Edits to a minibinder against a peptidase C39 domain

The target is a bacterial peptidase C39 domain-containing protein.

Target sequence: MISNVPFYAQEAYQCGPASLAGVMNYWKVNITPDDIAKEIYSKSAKGTLNIDMVIYPQKKGLLAEQYSGNMQDLKKNIDSGYPLIVLVDYGFWAVQANHFMVVVGYNEDGVIVNSGKDKGKFISEGDFIKTWEKTKFWTLLIKRK

Starting binder: NELEEFIKAHPKAKEPIVKYVLYQRKNPGVSPDSPESKKILREVFKGLGLSEKDFKDKKKREEMVKLLKKFKDDVQYQQ

This is the structural model for those sequences.
Amino acid sequence: MISNVPFYAQEAYQCGPASLAGVMNYWKVNITPDDIAKEIYSKSAKGTLNIDMVIYPQKKGLLAEQYSGNMQDLKKNIDSGYPLIVLVDYGFWAVQANHFMVVVGYNEDGVIVNSGKDKGKFISEGDFIKTWEKTKFWTLLIKRK
Amino acid sequence: NELEEFIKAHPKAKEPIVKYVLYQRKNPGVSPDSPESKKILREVFKGLGLSEKDFKDKKKREEMVKLLKKFKDDVQYQQ
Repeated sequence: MISNVPFYAQEAYQCGPASLAGVMNYWKVNITPDDIAKEIYSKSAKGTLNIDMVIYPQKKGLLAEQYSGNMQDLKKNIDSGYPLIVLVDYGFWAVQANHFMVVVGYNEDGVIVNSGKDKGKFISEGDFIKTWEKTKFWTLLIKRK
Repeated sequence: NELEEFIKAHPKAKEPIVKYVLYQRKNPGVSPDSPESKKILREVFKGLGLSEKDFKDKKKREEMVKLLKKFKDDVQYQQ
């Protein structure tokens, strides 16, 4: 459990910048969700691209890597003090509803996240995996060089 | 990933490439020679610093389409 990841409660279309700001401030880079949103909004996607979520912290001097994660990887990173940003899809059938959020902890039953308006929200492992697999387990690890 | 490295090398091509990939996903089976496909592909060539002569070369367009198809699943986003 990582208890000191800053939380920025934001509307859904700013969840990427809010997630990024929380993790980047955890690593002592002073930045706001609005600063990030001004720089990484994509006109083509009408939102936040996974590509920019990776490149932005790299430009600010942090290490950042996107990859397909799993629960073993997630637990290892959390135990080491590394919060993770994930992309989940709350959609159904042909409706896609992607959402960036920060994994800050886990227990034997699931994960603990900062998501949207909710700080420290519990999600069961089954529900988490169900939505995470729809983005091919998209995961972003950010840390100091 | 391959798209990430490509975009870092060619930052002006990011938006046109994203636009092309998303257009193809929304219109499966659309010809790369269709008017809208070519319109967006021209923007990709311009973002890469390639000339109108390069764009009018059918072989170069076909090679570019083949490259962009590799990125089909690499673009994800939240609105």

All structures and effects on binding described here come from computational prediction, not from experiment.

1. K19E/D73F/Q76A gives a lower predicted affinity than the starting design, which remains the incumbent. In that design, binder D73 forms a salt bridge with target K136, and binder Q76 lies against target N50, L87 and T135. F73 cannot keep the bridge and meets target L49 instead, while A76 moves to target T48, N98 and F100. The binder's C-terminal tail appears to slip out of register, though no single edit can be blamed.

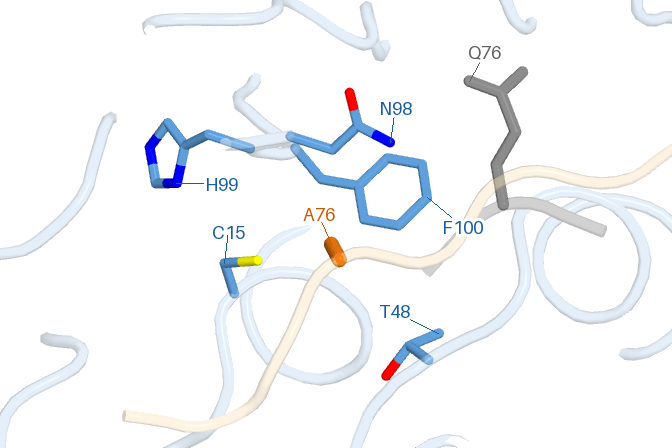
Q76A near target T48, N98 and F100, with the old binder laid onto the new pose, the old side chain gray, the new one orange and target residues blue. Throughout, dashed lines are the polar contacts of just the one model drawn; a bond that most other predictions lack is treated as absent in the text.

2. With Y77F/Q78R/Q79M, predicted affinity is much lower, and the variant is set aside. Binder F77 keeps the tyrosine's contacts with target A45, L49 and N98, while M79 trades a hydrogen bond to the backbone of target A45 for contact with K46. R78 stays where the glutamine sat, among target C15, N98 and F100. So little is lost that the contacts do not explain the drop, although a long, positive side chain may suit that pocket poorly.

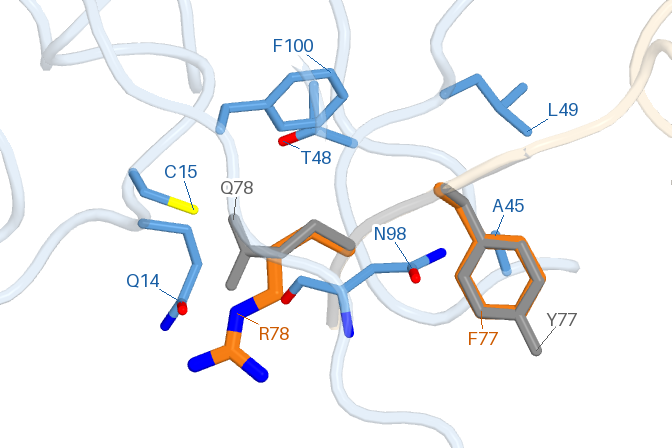
Q78R and Y77F with target C15, A45, T48, L49, N98 and F100.

3. D73E/V75I/Q78E raises predicted affinity and becomes the incumbent. Binder E73 preserves the salt bridge to target K136, and I75, like the valine, only grazes the surface. E78 retains the glutamine's contacts and adds hydrogen bonds to target H99 and to the backbone of G16 and F100. A carboxylate is well suited to accepting bonds from backbone NH groups, so Q78E is the likeliest source of the gain, although it is not tested alone.

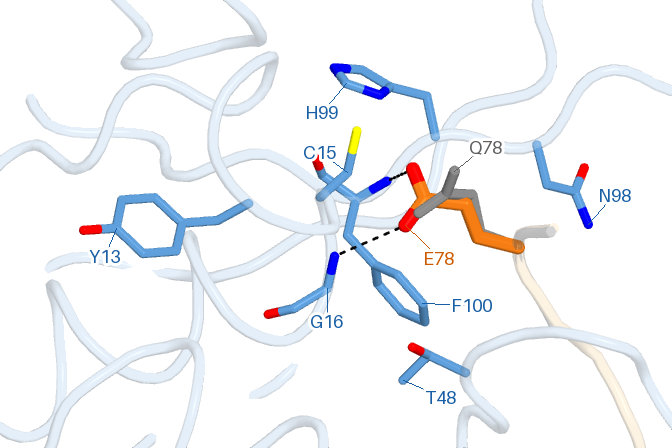
Q78E among target C15, G16, T48, N98, H99 and F100.

4. For K8I/K14T/V18W, predicted affinity falls far below the incumbent's, and the model finds no reliable placement for the binder. In the incumbent, binder K8 hydrogen-bonds to target Q58, K14 pairs with target D52, and V18 rests against target S44 and L49. Removing both lysines while putting a bulky indole in the valine's place could disturb both contacting helices, but the effects cannot be separated.

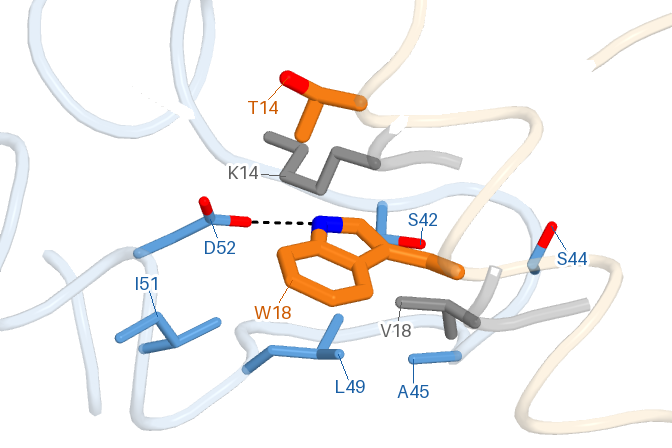
V18W and K14T near target S44, A45, L49, I51 and D52.

5. V18A alone lowers predicted affinity, so valine stays. The alanine, on the binder's second helix, still touches target L49 but no longer reaches S44. Binder K14 also loses target L49, and binder E4 loses target V54 and Q66. The branched valine probably fills enough space to help seat the helices, a job that a lone methyl group does less well.

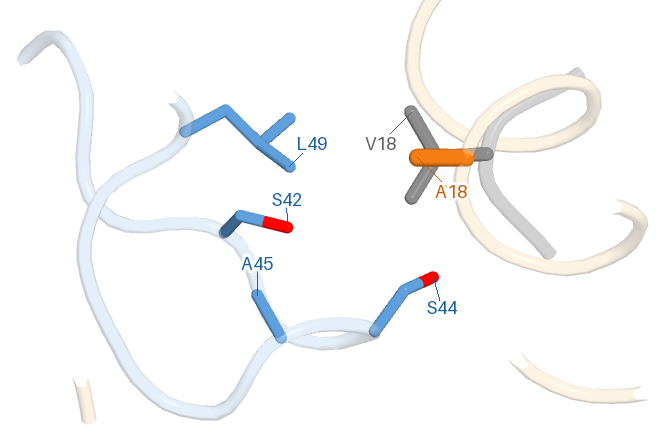
V18A beside target S42, S44, A45 and L49.

6. Q76P brings a much lower predicted affinity, with no dependable bound structure, and is dropped. In the incumbent, the backbone of binder Q76 hydrogen-bonds to target N50, while its side chain lies against L87 and T135. Proline has no amide hydrogen to donate and restricts the chain's shape, so it plausibly breaks the pairing that holds this stretch of the tail.

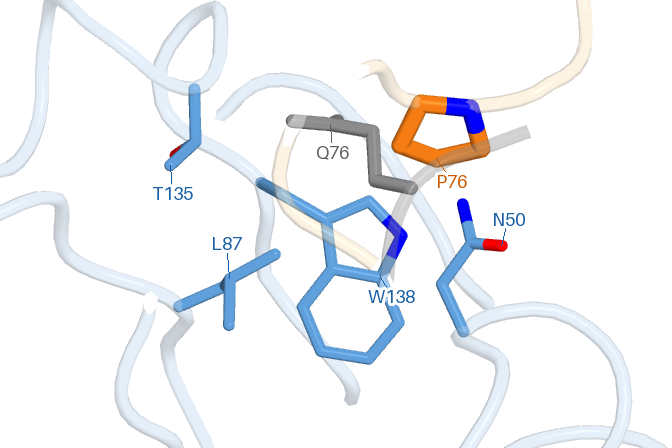
Q76P near target N50, L87, T135 and W138, with the variant laid onto the earlier design's pose.

7. Predicted affinity is also much lower with E78L, and glutamate is retained. The binder's leucine still lies among target C15, N98, H99 and F100 and keeps the backbone pairing with T48. The hydrogen bonds to target G16, H99 and F100, however, are gone. Filling this pocket is evidently not enough, probably because a hydrocarbon covers its polar groups without giving them a partner.

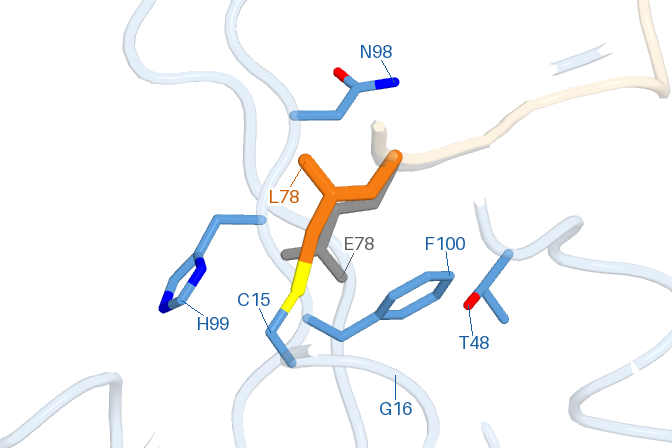
E78L among target C15, G16, T48, N98, H99 and F100.

8. V18F leaves predicted affinity lower than the incumbent's and is not kept. The ring retains the valine's contacts with target S44 and L49 and also reaches A45. Yet binder E15 loses its backbone hydrogen bond to target S44, and binder E4 loses target V54 and Q66. With alanine also unfavorable, the site seems to want a medium-sized side chain, and extra bulk may nudge the helices out of place.

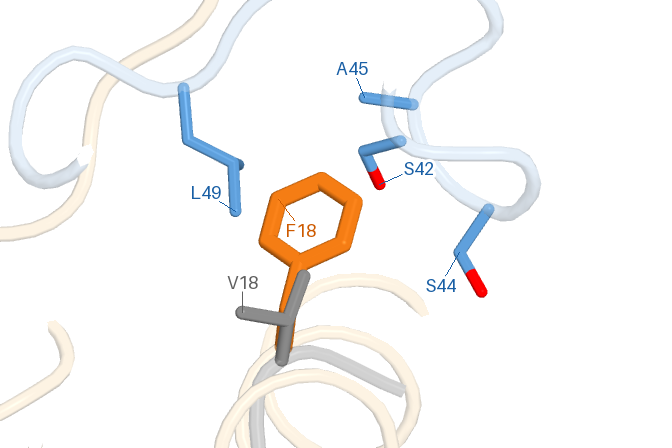
V18F beside target S42, S44, A45 and L49.

9. Under E4D/V18A/E78D, predicted affinity is far lower, the binder's position becomes uncertain, and the incumbent stands. Each edit shortens a contacting side chain: binder E4 reaches target V54, Q58 and Q66, V18 meets target S44 and L49, and E78 bonds within the pocket around target H99. V18A is already unfavorable alone, and the larger drop suggests that one or both aspartates add to the cost.

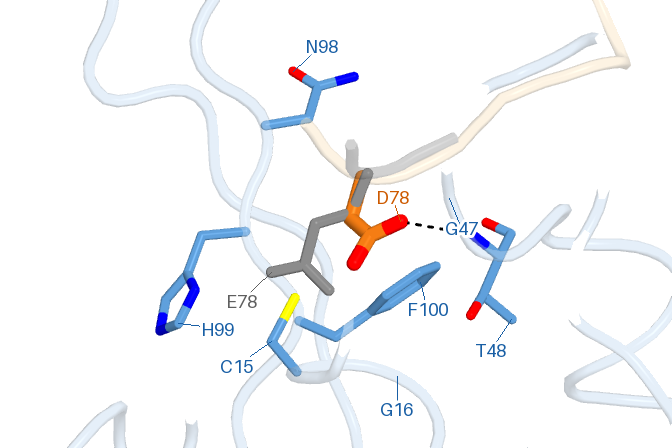
E78D near target C15, G16, T48, H99 and F100.

10. E15K/Y23F/Y77F sharply lowers predicted affinity and is discarded. Binder E15 hydrogen-bonds to the target loop of S42, K43 and S44, whereas K15 makes no lasting contact. Binder position 23 is off the interface with either residue, and F77 reproduces the tyrosine's contacts. The lost loop bonds are therefore the most plausible cause, though this variant does not isolate them.

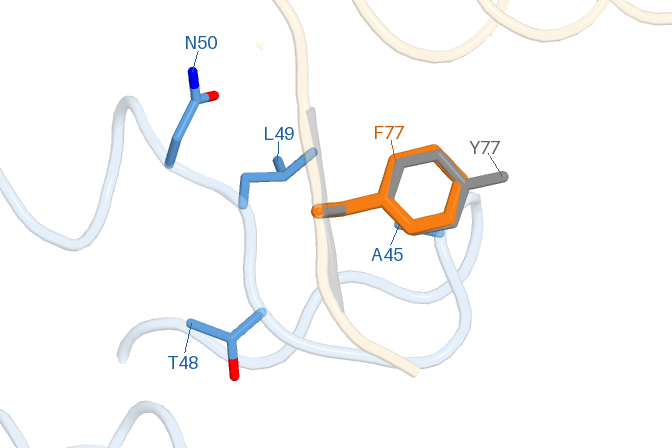
Y77F beside target A45, T48, L49 and N50.

11. L22K/Q76G/E78D yields a much lower predicted affinity and no trustworthy model of the complex, so the incumbent is unchanged. The edits put a charge where binder L22 touches target A45, remove the side chain that lies against target L87 and T135, and shorten the acid at binder position 78. Glycine may also make the tail more flexible and costlier to order, but the share of each edit is unknown.

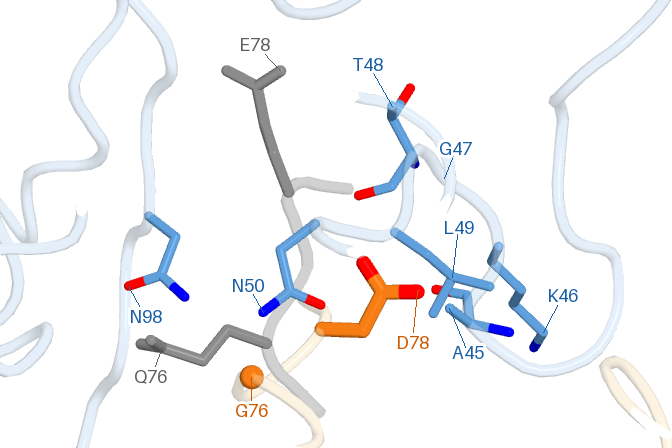
E78D and Q76G near target T48, L49, N50 and N98, with the variant laid onto the earlier design's pose.

12. With K58E/E63K/E78D, predicted affinity is essentially unchanged, and the incumbent is kept. Binder positions 58 and 63 lie on the fifth helix and make no persistent target contact. D78 loses the glutamate's hydrogen bonds to target G16, H99 and F100, but stays against C15 and F100 and adds a bond to the backbone of T48. Unless the distant edits mask a loss, aspartate is tolerated, which suggests that the negative charge matters more than the exact bonding pattern.

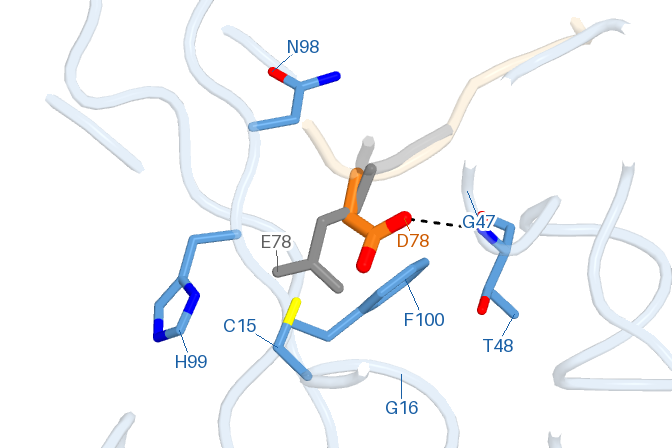
E78D among target C15, G16, T48, H99 and F100.

13. E15K on its own makes predicted affinity much lower and is rejected. The binder's glutamate accepts hydrogen bonds from the hydroxyls of target S42 and S44 and the backbone of K43 and S44. Lysine, a donor, cannot take that role and leaves the loop, and contacts made by binder E4, K8 and K14 also drop away. This edit is sufficient to account for a fall like that of variant 10, and it marks E15 as a likely anchor.

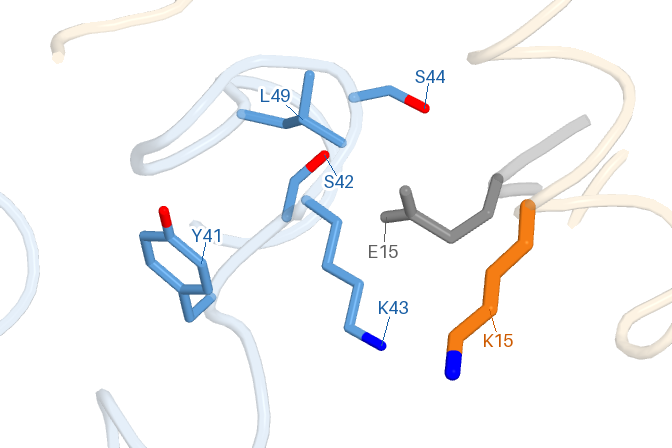
E15K beside target Y41, S42, K43, S44 and L49.

14. E4I gives a higher predicted affinity, and this variant takes over as the incumbent. On the binder's first helix, the glutamate touches target V54 and hydrogen-bonds to Q58 and Q66. Isoleucine gives up those bonds and nestles against target I51, V54 and I55. Covering this nonpolar face of a target helix appears to be worth more than polar bonds at its edge, where water probably competes for them.

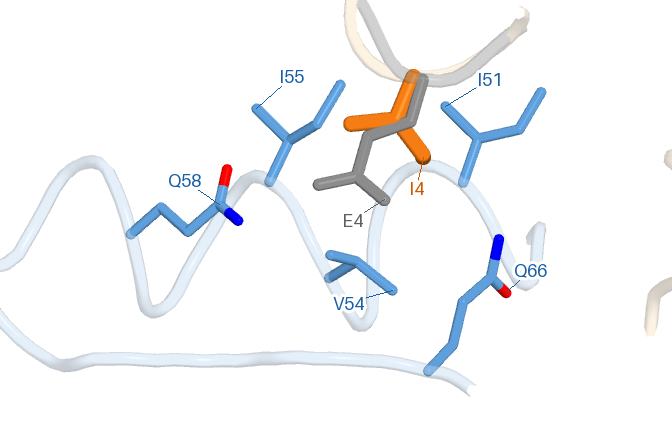
E4I with target I51, V54, I55, Q58 and Q66.

15. For A9K/K19G/Q76F, predicted affinity is higher, and all three edits pass into the new incumbent. Binder position 9 stays clear of the target, and position 19 only brushes target S44 before and after. F76 loses the glutamine's hydrogen bond to the backbone of target T135, but keeps the pairing with N50, lies against L87 and T135, and now reaches W138. An aromatic ring in this largely nonpolar recess is the probable benefit, although the other edits may contribute.

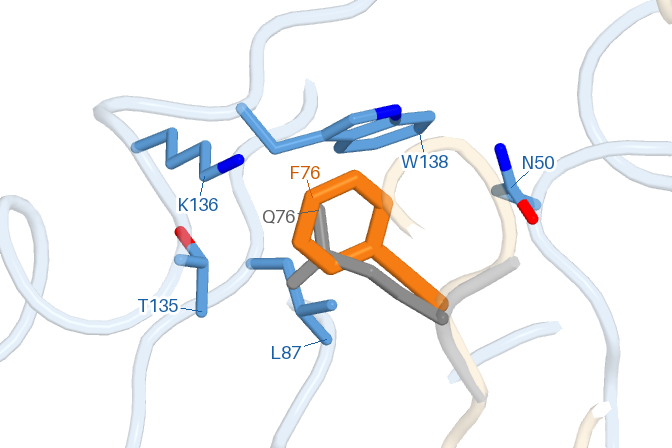
Q76F with target N50, L87, T135, K136 and W138.

16. E73F/F76G/E78D takes predicted affinity far below that of the incumbent, which stays. Binder F73 gives up the salt bridge to target K136 and finds no other partner. G76 keeps the backbone bonds to target N50 but vacates L87, T135 and W138, while D78 remains in its pocket without reaching target H99. Since aspartate is tolerated in variant 12, the emptied recess and broken bridge are the stronger suspects.

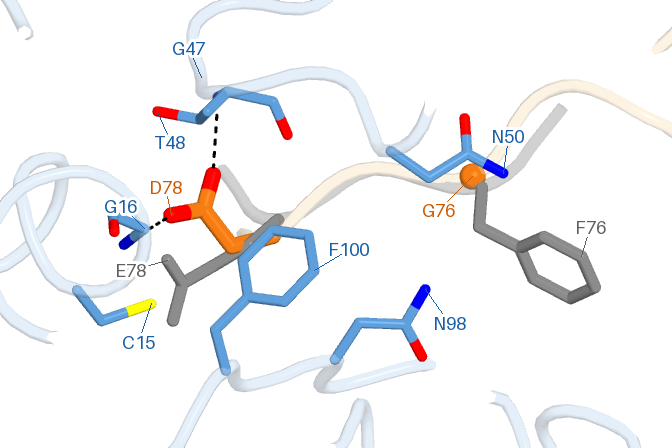
E78D and F76G with target C15, G16, T48, N50 and F100.

17. Predicted affinity drops steeply with L3A/K14L/E78Q, and none of the edits is carried forward. Binder A3 scarcely reaches target I51, which the leucine covers, and L14 keeps target L49 but loses the salt bridge to D52. Q78 leaves the pocket and only skims target Q96. Glutamine does occupy that pocket in the starting design, so its departure may reflect the combined weakening of several contacts.

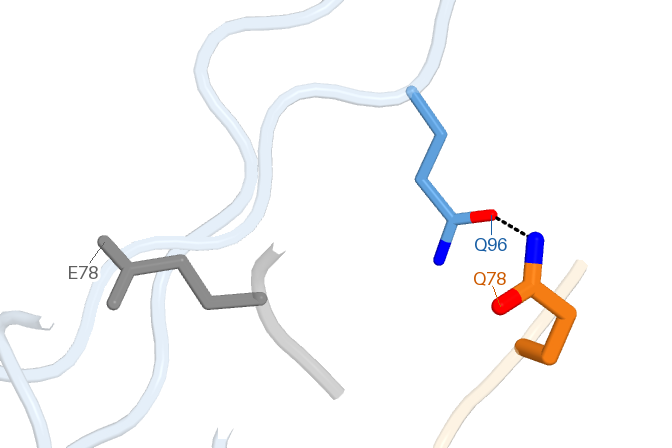
E78Q near target Q96, with the old binder laid onto the new pose.

18. K8Y/G19H/E78Y results in a much lower predicted affinity and does not displace the incumbent. Binder Y8 preserves the lysine's contacts with target I55 and Q58, and H19 remains peripheral, though neighboring binder I7 loses target I51 and I55. Y78 sits in the pocket without the glutamate's hydrogen bonds to target G16, H99 and F100. The resemblance to E78L suggests that losing the carboxylate is again the main cost.

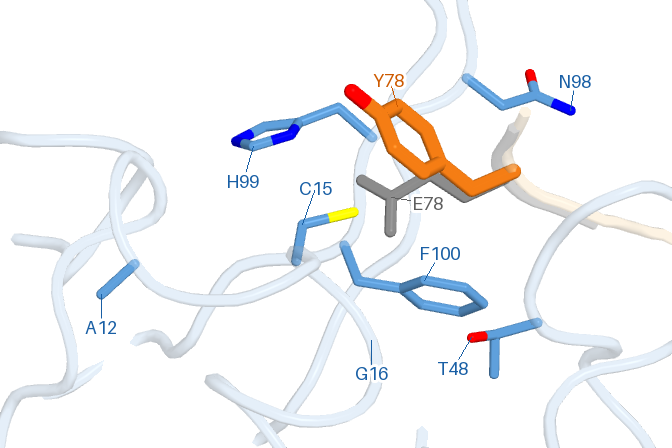
E78Y among target C15, G16, T48, N98, H99 and F100.

19. K8N/K14E/E73N lowers predicted affinity, leaving the incumbent in place. Binder N8 still touches target I55 and bonds to Q58. E14, however, sets a negative charge beside target D52, where lysine forms a salt bridge, and neutral N73 has only a glancing contact with target K136. The lost charge pairs and likely repulsion offer a reasonable explanation, though their separate costs are unknown.

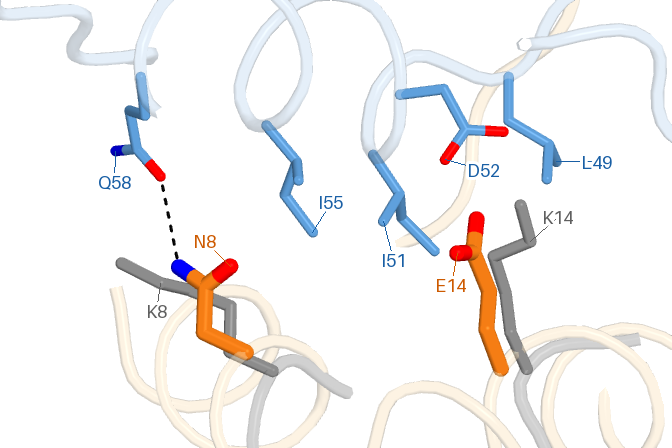
K14E and K8N with target L49, I51, D52, I55 and Q58.

The best design is variant 15, which carries E4I/A9K/K19G/D73E/V75I/Q76F/Q78E relative to the start. Its predicted affinity is much higher than the starting design's, and its interface is modelled with confidence.

Final binder: NELIEFIKKHPKAKEPIVGYVLYQRKNPGVSPDSPESKKILREVFKGLGLSEKDFKDKKKREEMVKLLKKFKEDIFYEQ

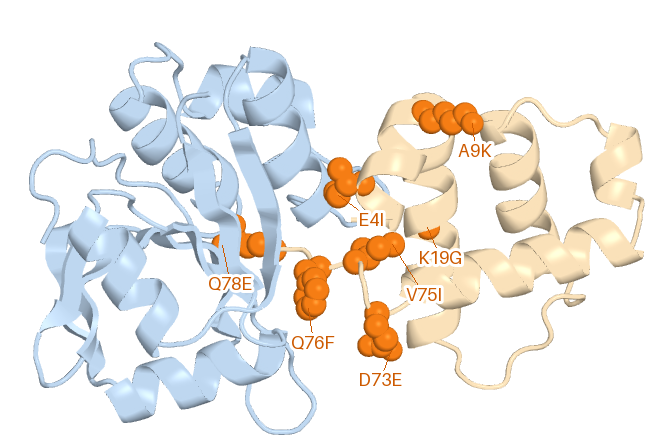
The whole final complex, with the target pale blue, the binder pale orange and side chains that differ from the start shown as orange spheres.

The predictions favor a binder whose tail pairs through its backbone with target T48 and N50 and places an acid at position 78, in the pocket formed by target C15, G16, H99 and F100. Glutamate is the best-supported choice and aspartate can be tolerated, whereas the leucine, tyrosine and arginine variants all fare badly. At binder position 76, they favor an aromatic ring against target L87, T135 and W138. Proline is disfavored there, as are the combinations containing glycine or alanine.

On the helices, the predictions favor nonpolar side chains at binder positions 3, 4 and 7 over target I51, V54 and I55, with the clearest evidence for I4. Binder position 15 calls for glutamate to bond with the target loop from S42 to S44, and lysine should be avoided there. Position 18 suits valine better than the smaller alanine or the larger phenylalanine. Keeping binder K14 opposite target D52 and an acid at binder position 73 opposite target K136 also appears favorable, although that evidence comes only from combined edits.